# Fitting a nanobody to a Chloroflexota nucleotidyltransferase

A surface that mixes hydrophobic side chains, charged residues and exposed backbone poses a chemical problem: a binder must bury the greasy groups without leaving the polar ones short of partners. The site studied here, on a nucleotidyltransferase from unclassified Chloroflexota, spread such groups across helices, strands and loops.

Target sequence, possibly one domain of the protein: MKLTRLASEIGVFGSVAREEDTDTSDVDVVVGLDRPDLLALIGIKQELEELLHRPVDVVRYRERMNADLKRRIEQEAVYG

Starting nanobody (VHH): QVQLVESGGGLVQPGGSLRLSCAASRSLDDLEVIGWYRQAPGKERESVASHDSGGSIDYADSVKGRFTISRDNAKNTVYLQMNSLKPEDTAVYYCTTVDTEYNRLSWGQGTQVTVSS

A model of the two together, with the target as the first chain:
Amino acid sequence: MKLTRLASEIGVFGSVAREEDTDTSDVDVVVGLDRPDLLALIGIKQELEELLHRPVDVVRYRERMNADLKRRIEQEAVYG
Amino acid sequence: QVQLVESGGGLVQPGGSLRLSCAASRSLDDLEVIGWYRQAPGKERESVASHDSGGSIDYADSVKGRFTISRDNAKNTVYLQMNSLKPEDTAVYYCTTVDTEYNRLSWGQGTQVTVSS
């Protein structure tokens, strides 16, 4: 899959991961990247939006980030 | 959410210069990385230049020696100085970032650069 060439891992969290979403809900996606590669992040967002026909919000996981968001990702994320 | 506003695009002759500006709604120190990408009609997105929080600067090979990224922390603004412009530099240029707090991707609406004889 082309997406795995852009990131070491890609996961879904938020309402989609909790199975509480609707067909029009935004899809929250977390990605693992060794470096903050902006082109890779943009590519992931656009490829996923084309595939899913839904808005996608991309979050890069890192050790220093908002604590509540980090905890949600660690508890909720479903990786492909 | 970080808001980014690009400006400075325009029409210029080959060999000319332009300076693009990207004003951020937050301190540049709150951004993990900020930079520029471009896309011309019918072509894939291309990274141009980036500046990360650790001071590392990267340029695409196609622009090295011609483009310079810089920042003004007091104005929360990143610049892209574009010299020796060529027709192949014609594209919409987007400022983009990932912030340190929420690690969310943001970009502006872009500014058109057209290099034409």

Nothing was measured at the bench, and every structure and outcome below came from computational prediction. Each trial altered the best design so far, called the baseline, and was compared with it. Residues were numbered sequentially along each chain, without an antibody numbering scheme.

## The CDR1 and CDR3 binding loops

Trial 1 changed I to L at position 34 and T to W at position 96. The starting design had no reliable placement on the target, so neither old residue had assignable contacts. The variant underperformed in silico. It too lacked a dependable pose, leaving no contacts to explain the result.

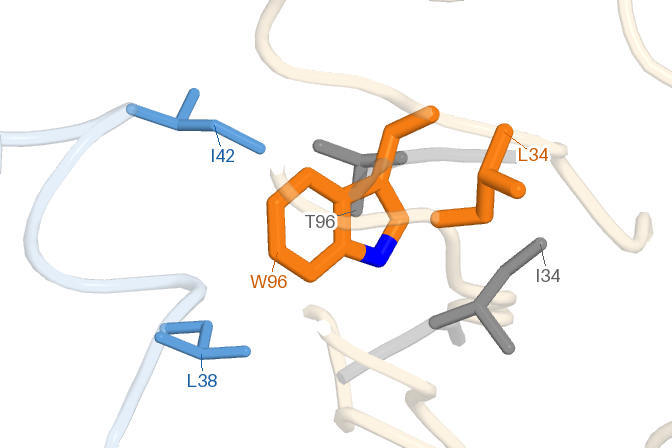
I to L at position 34 and T to W at position 96, with old side chains in gray, new ones in orange and target L38 and I42 in blue. The close-ups each come from a single predicted structure, whose polar contacts are dashed; some don't hold up in repeat predictions, and the text doesn't count them.

Trial 2 changed E to D at position 32 and V to F at position 33, two CDR1 residues likewise without defined partners. The pair was expected to hurt. Shortening the acid and adding an aromatic ring left the placement unresolved.

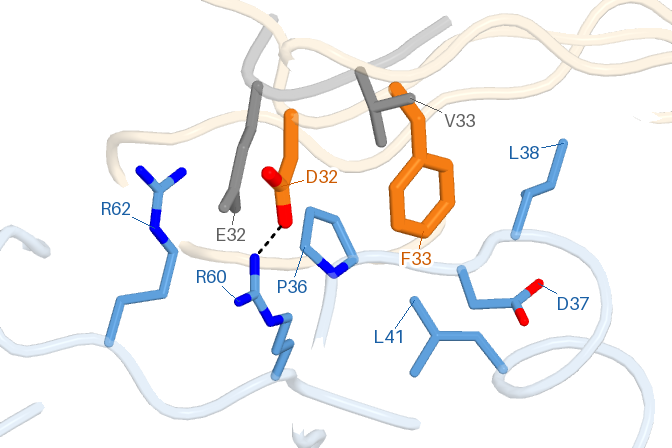
E to D at position 32 and V to F at position 33, near target P36, L38, R60 and R62.

Trial 3, again from the unplaced start, changed E to G at position 32 and T to V at position 97. Binding was predicted to weaken. No trustworthy interface emerged to show why.

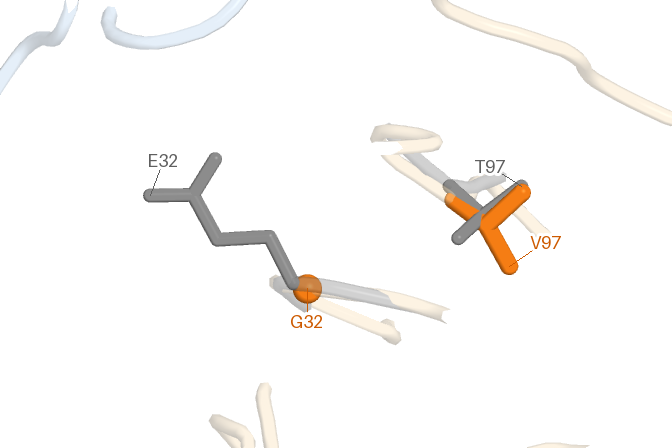
E to G at position 32 and T to V at position 97, with the old binder laid onto the new pose.

Trial 4 changed N to L at position 103 and R to W at position 104, replacing two polar CDR3 residues with no established contacts. This variant outperformed the start by a wide margin in silico and became the baseline. In a now well-defined pose, binder L103 formed a backbone-to-backbone hydrogen bond with target R60 and rested against R60, R62 and M65. Binder W104 lay against target F13, D28, D57, V58 and V59. Its broad ring plausibly anchored the loop beside the target strand, although neither change was tested alone.

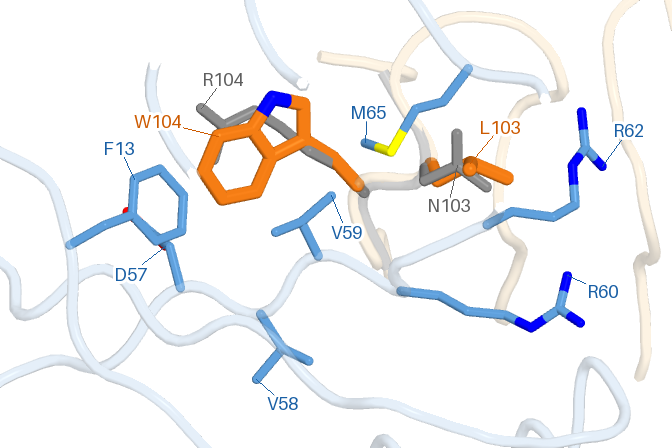
N to L at position 103 and R to W at position 104, with target F13, V58, V59, R60 and M65.

## The target helix and neighboring strand

Trial 5 changed V to N at position 98, where the valine had grazed target L38 and L41. The change was predicted to weaken binding severely, and the pose became uncertain. An amide beside two leucines may have lost water without gaining hydrogen bonds, suggesting that even a light contact needed compatible chemistry.

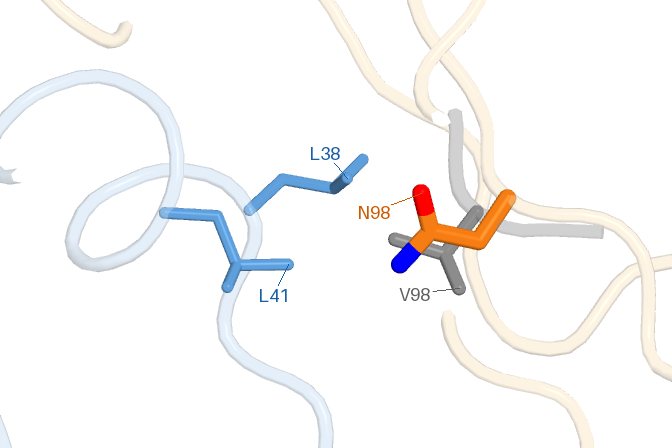
V to N at position 98, beside target L38 and L41.

Trial 6 changed E to D at position 101 and L to I at position 103. Binder E101 had touched target N66 and hydrogen-bonded to it, partly backbone to backbone, while binder L103 had met target R60, R62 and M65. The variant underperformed badly in silico and lost its defined placement. Either the shorter acid or isoleucine's branch near the main chain could have disturbed the backbone pairing.

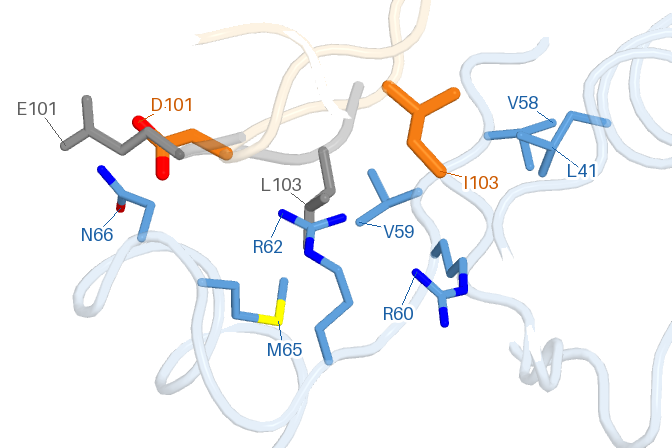
E to D at position 101 and L to I at position 103, with target R60, R62, M65 and N66.

Trial 7 changed V to F at position 33 and T to S at position 96. Both old residues had leaned on target L38, and the valine also on P36. Together the changes were expected to hurt greatly. No reliable pose remained, perhaps because the ring crowded the interface or the missing methyl group loosened it.

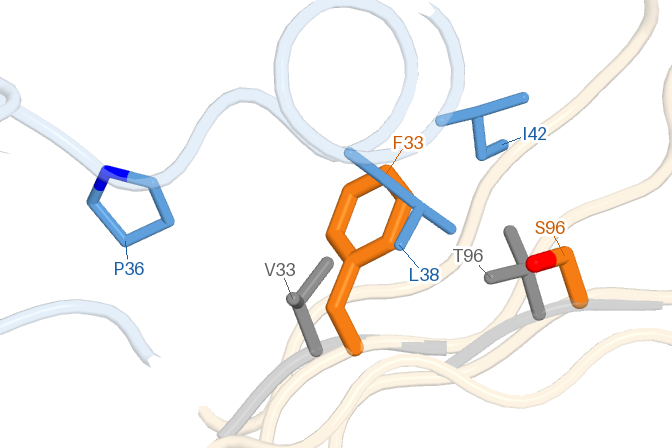
V to F at position 33 and T to S at position 96, with target P36, L38 and I42.

Trial 8 changed L to V at position 103 and W to R at position 104. The leucine had paired with target R60, and the tryptophan had covered the patch around target F13 and V59. Predicted binding weakened sharply, and the nanobody could no longer be placed with confidence. Arginine probably suited that patch poorly, though the branched valine may have contributed.

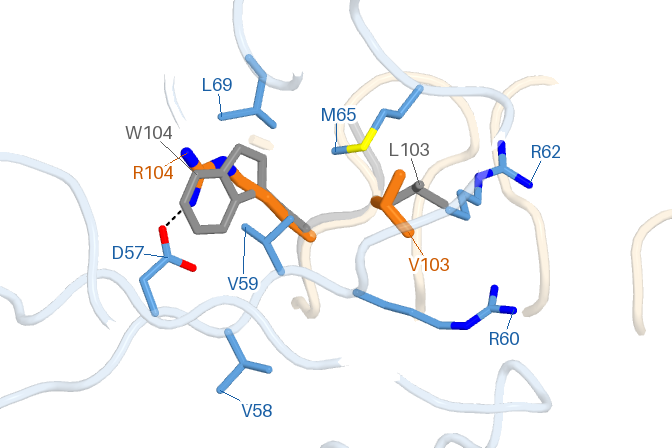
L to V at position 103 and W to R at position 104, with target D57, V58, V59 and R60.

Trial 9 changed G to V at position 35 and V to I at position 98. Both old residues had brushed target L38, and binder V98 also L41. The design heavily underperformed the baseline in silico and had no settled pose. Both changes added bulk, so room may have been scarce at either position.

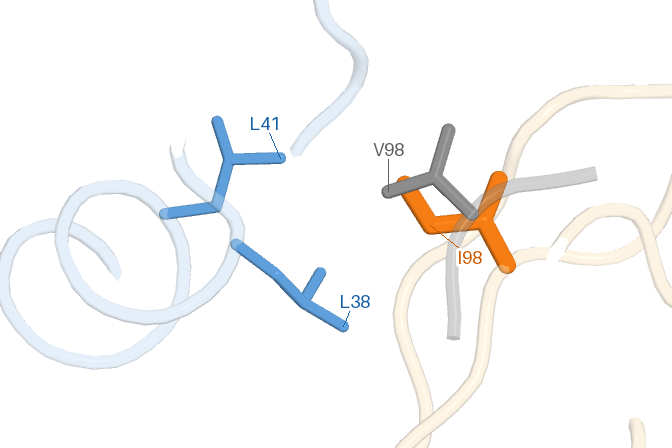
V to I at position 98, beside target L38 and L41.

Trial 10 changed only I to L at position 34, which had made marginal contact with target L38. This was expected to hurt. The leucine kept that faint contact, and binder W107 gained one with target Q46, so the contacts did not account for the decline.

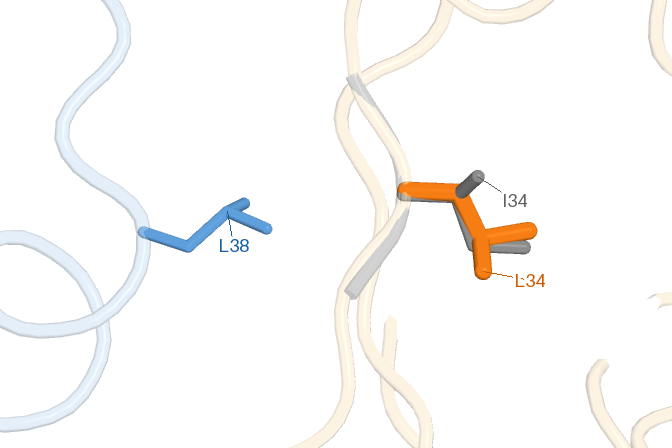
I to L at position 34, near target L38.

## The target strand and adjoining loop

Trial 11 changed L to G at position 103, removing the side chain that had lain against target R60, R62 and M65. The change was predicted to strengthen binding and entered the baseline. Binder G103 kept the backbone hydrogen bond with target R60, binder Y102 gained a backbone hydrogen bond to target R62, and binder W104 lost contact with target D28. The main chain apparently mattered most here, and glycine's flexibility may have let the loop settle better.

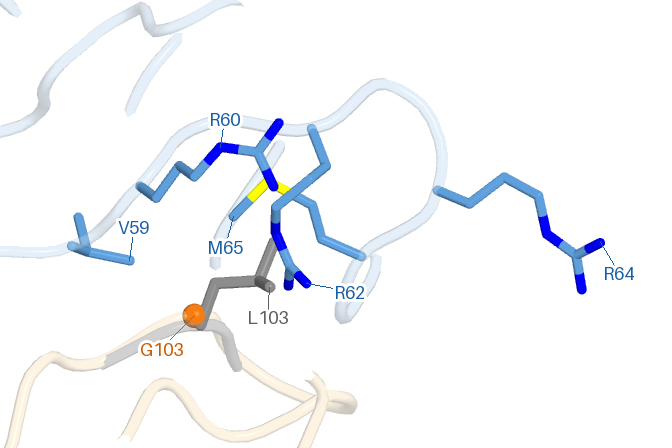
L to G at position 103, with target R60, R62 and M65.

Trial 12 changed E to D at position 32 and E to D at position 101. Binder E32 had touched target P36 and formed salt bridges with R60 and R62, while binder E101 had hydrogen-bonded to target N66. The pair was expected to hurt substantially. Binder D32 retained target P36 and R60 but lost the bridge to R62. Binder D101 lay against target N66, keeping only the backbone-to-backbone bond, and gained a backbone hydrogen bond to target R62. Binder Y102 gained a hydrogen bond to target N66. The shorter reach of one or both acids probably outweighed these gains.

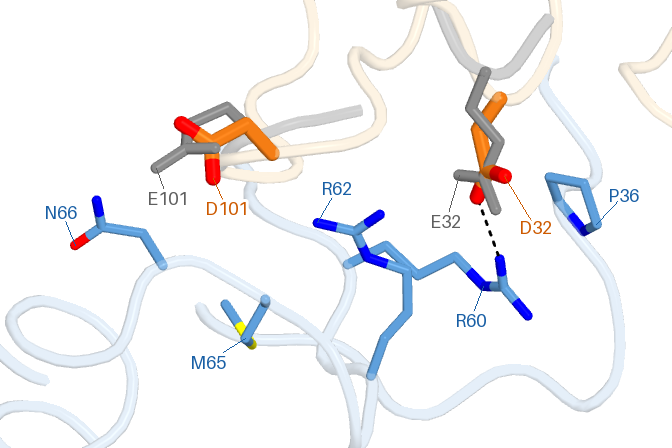
E to D at positions 32 and 101, with target P36, R60, R62 and N66.

Trial 13 changed T to D at position 97 and L to W at position 105. The threonine had skimmed target L38, while the leucine had nestled among target L41, I42, K45 and V58 and paired with the V58 backbone. Much weaker binding was predicted, with no dependable pose. Tryptophan may have overfilled the leucine's niche, or the new charge may have been unwelcome near the hydrophobic helix.

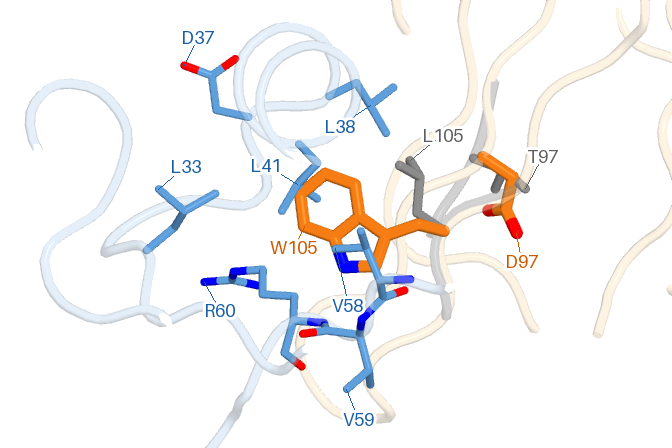
T to D at position 97 and L to W at position 105, laid onto the earlier pose, with target L38, L41 and V58.

Trial 14 changed G to Y at position 35 and Y to L at position 102. The glycine had just reached target L38, and the old tyrosine had contacted target N66 and L69, with a backbone hydrogen bond to R62. In silico, the variant underperformed markedly, and its placement became unreliable. Crowding at position 35 would fit trial 9 too, but loss of the ring at position 102 was also a possible cause.

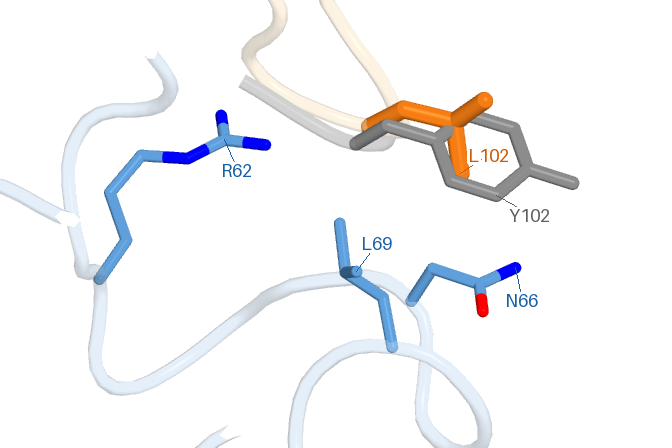
Y to L at position 102, with target R62, N66 and L69.

Trial 15 changed T to A at position 100, which had made a backbone hydrogen bond to target R62. Predicted binding was essentially unchanged, and the baseline kept threonine. Alanine preserved the bond, and binder W104 regained contact with target D28. The threonine hydroxyl therefore seemed dispensable.

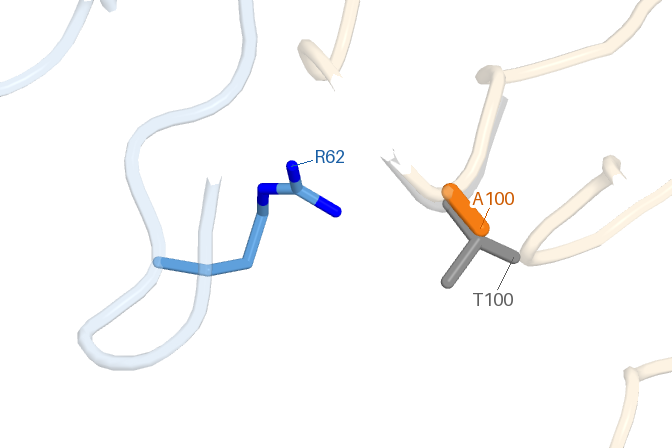
T to A at position 100, beside target R62.

## The CDR2 loop

Trial 16 changed S to G at position 56, which had no persistent target contact. The change was expected to be about neutral and was not carried forward. Glycine found no steady partner either, consistent with a position outside the interface.

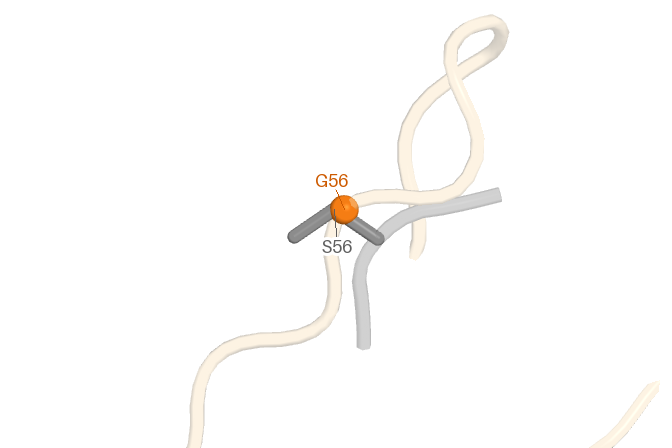
S to G at position 56, with no target residue close enough to be drawn.

Trial 17 changed D to Y at position 52 and S to G at position 53, where neither old residue had consistently touched the target. The variant outperformed the baseline in silico and replaced it. Binder Y52 rested on target P36, while binder G53 stayed without a steady contact. Aromatic rings pack well against proline, which may explain the gain, although the glycine could also have helped reshape the loop.

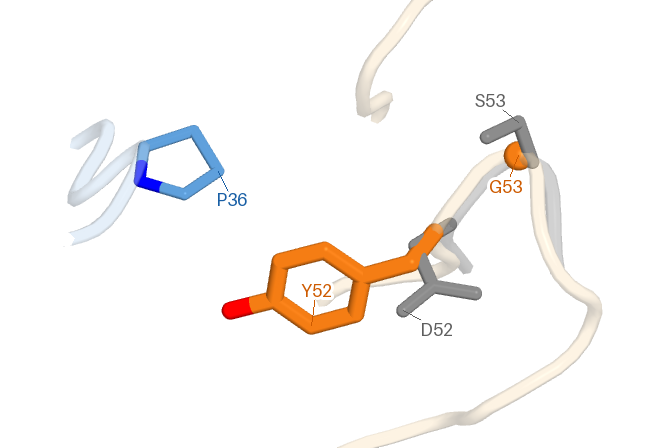
D to Y at position 52 and S to G at position 53, near target P36.

## The whole interface

The best design came from trial 17 and far outperformed the start in silico, with a confidently predicted interface. It carried D to Y at position 52, S to G at position 53, N to G at position 103 and R to W at position 104.

Final sequence: QVQLVESGGGLVQPGGSLRLSCAASRSLDDLEVIGWYRQAPGKERESVASHYGGGSIDYADSVKGRFTISRDNAKNTVYLQMNSLKPEDTAVYYCTTVDTEYGWLSWGQGTQVTVSS

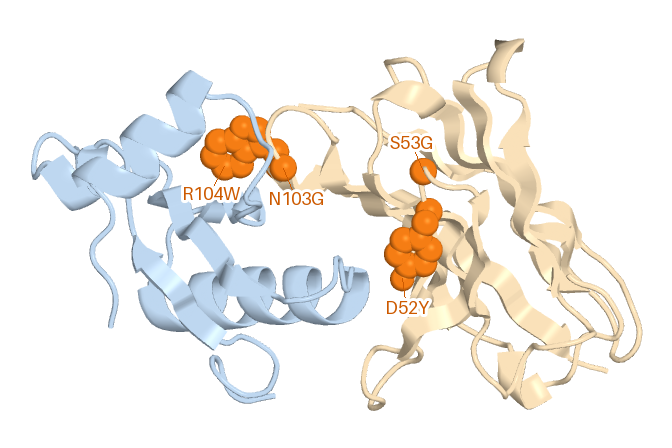
The final complex, with the target in pale blue, the binder in pale orange and side chains that differ from the start as orange spheres.

The predictions favored a CDR3 that paired its backbone with the target's, joining binder E101, G103 and L105 to target N66, R60 and V58, respectively. Glycine served better than leucine at position 103. Beside it, the preferred side chains were a large aromatic at position 104, over target F13, V58 and V59, and a leucine at position 105, between helix and strand. Binder Y102 added contact with target N66 and L69.

Around this core, binder V33 and T96 covered target L38, and Y52 met target P36. The binder's framework residues Y37, R45, S47 and W107, which were never varied, lined the helix from target L39 to Q46. At position 32, glutamate was long enough to bridge to both target R60 and R62.

The predictions disfavored asparagine in place of valine at position 98 and leucine at position 34. Other warnings came only from paired changes and were less certain: they argued against shorter acids at positions 32 and 101, extra bulk at positions 33, 35 and 105, branching near the backbone at position 103, and arginine at position 104.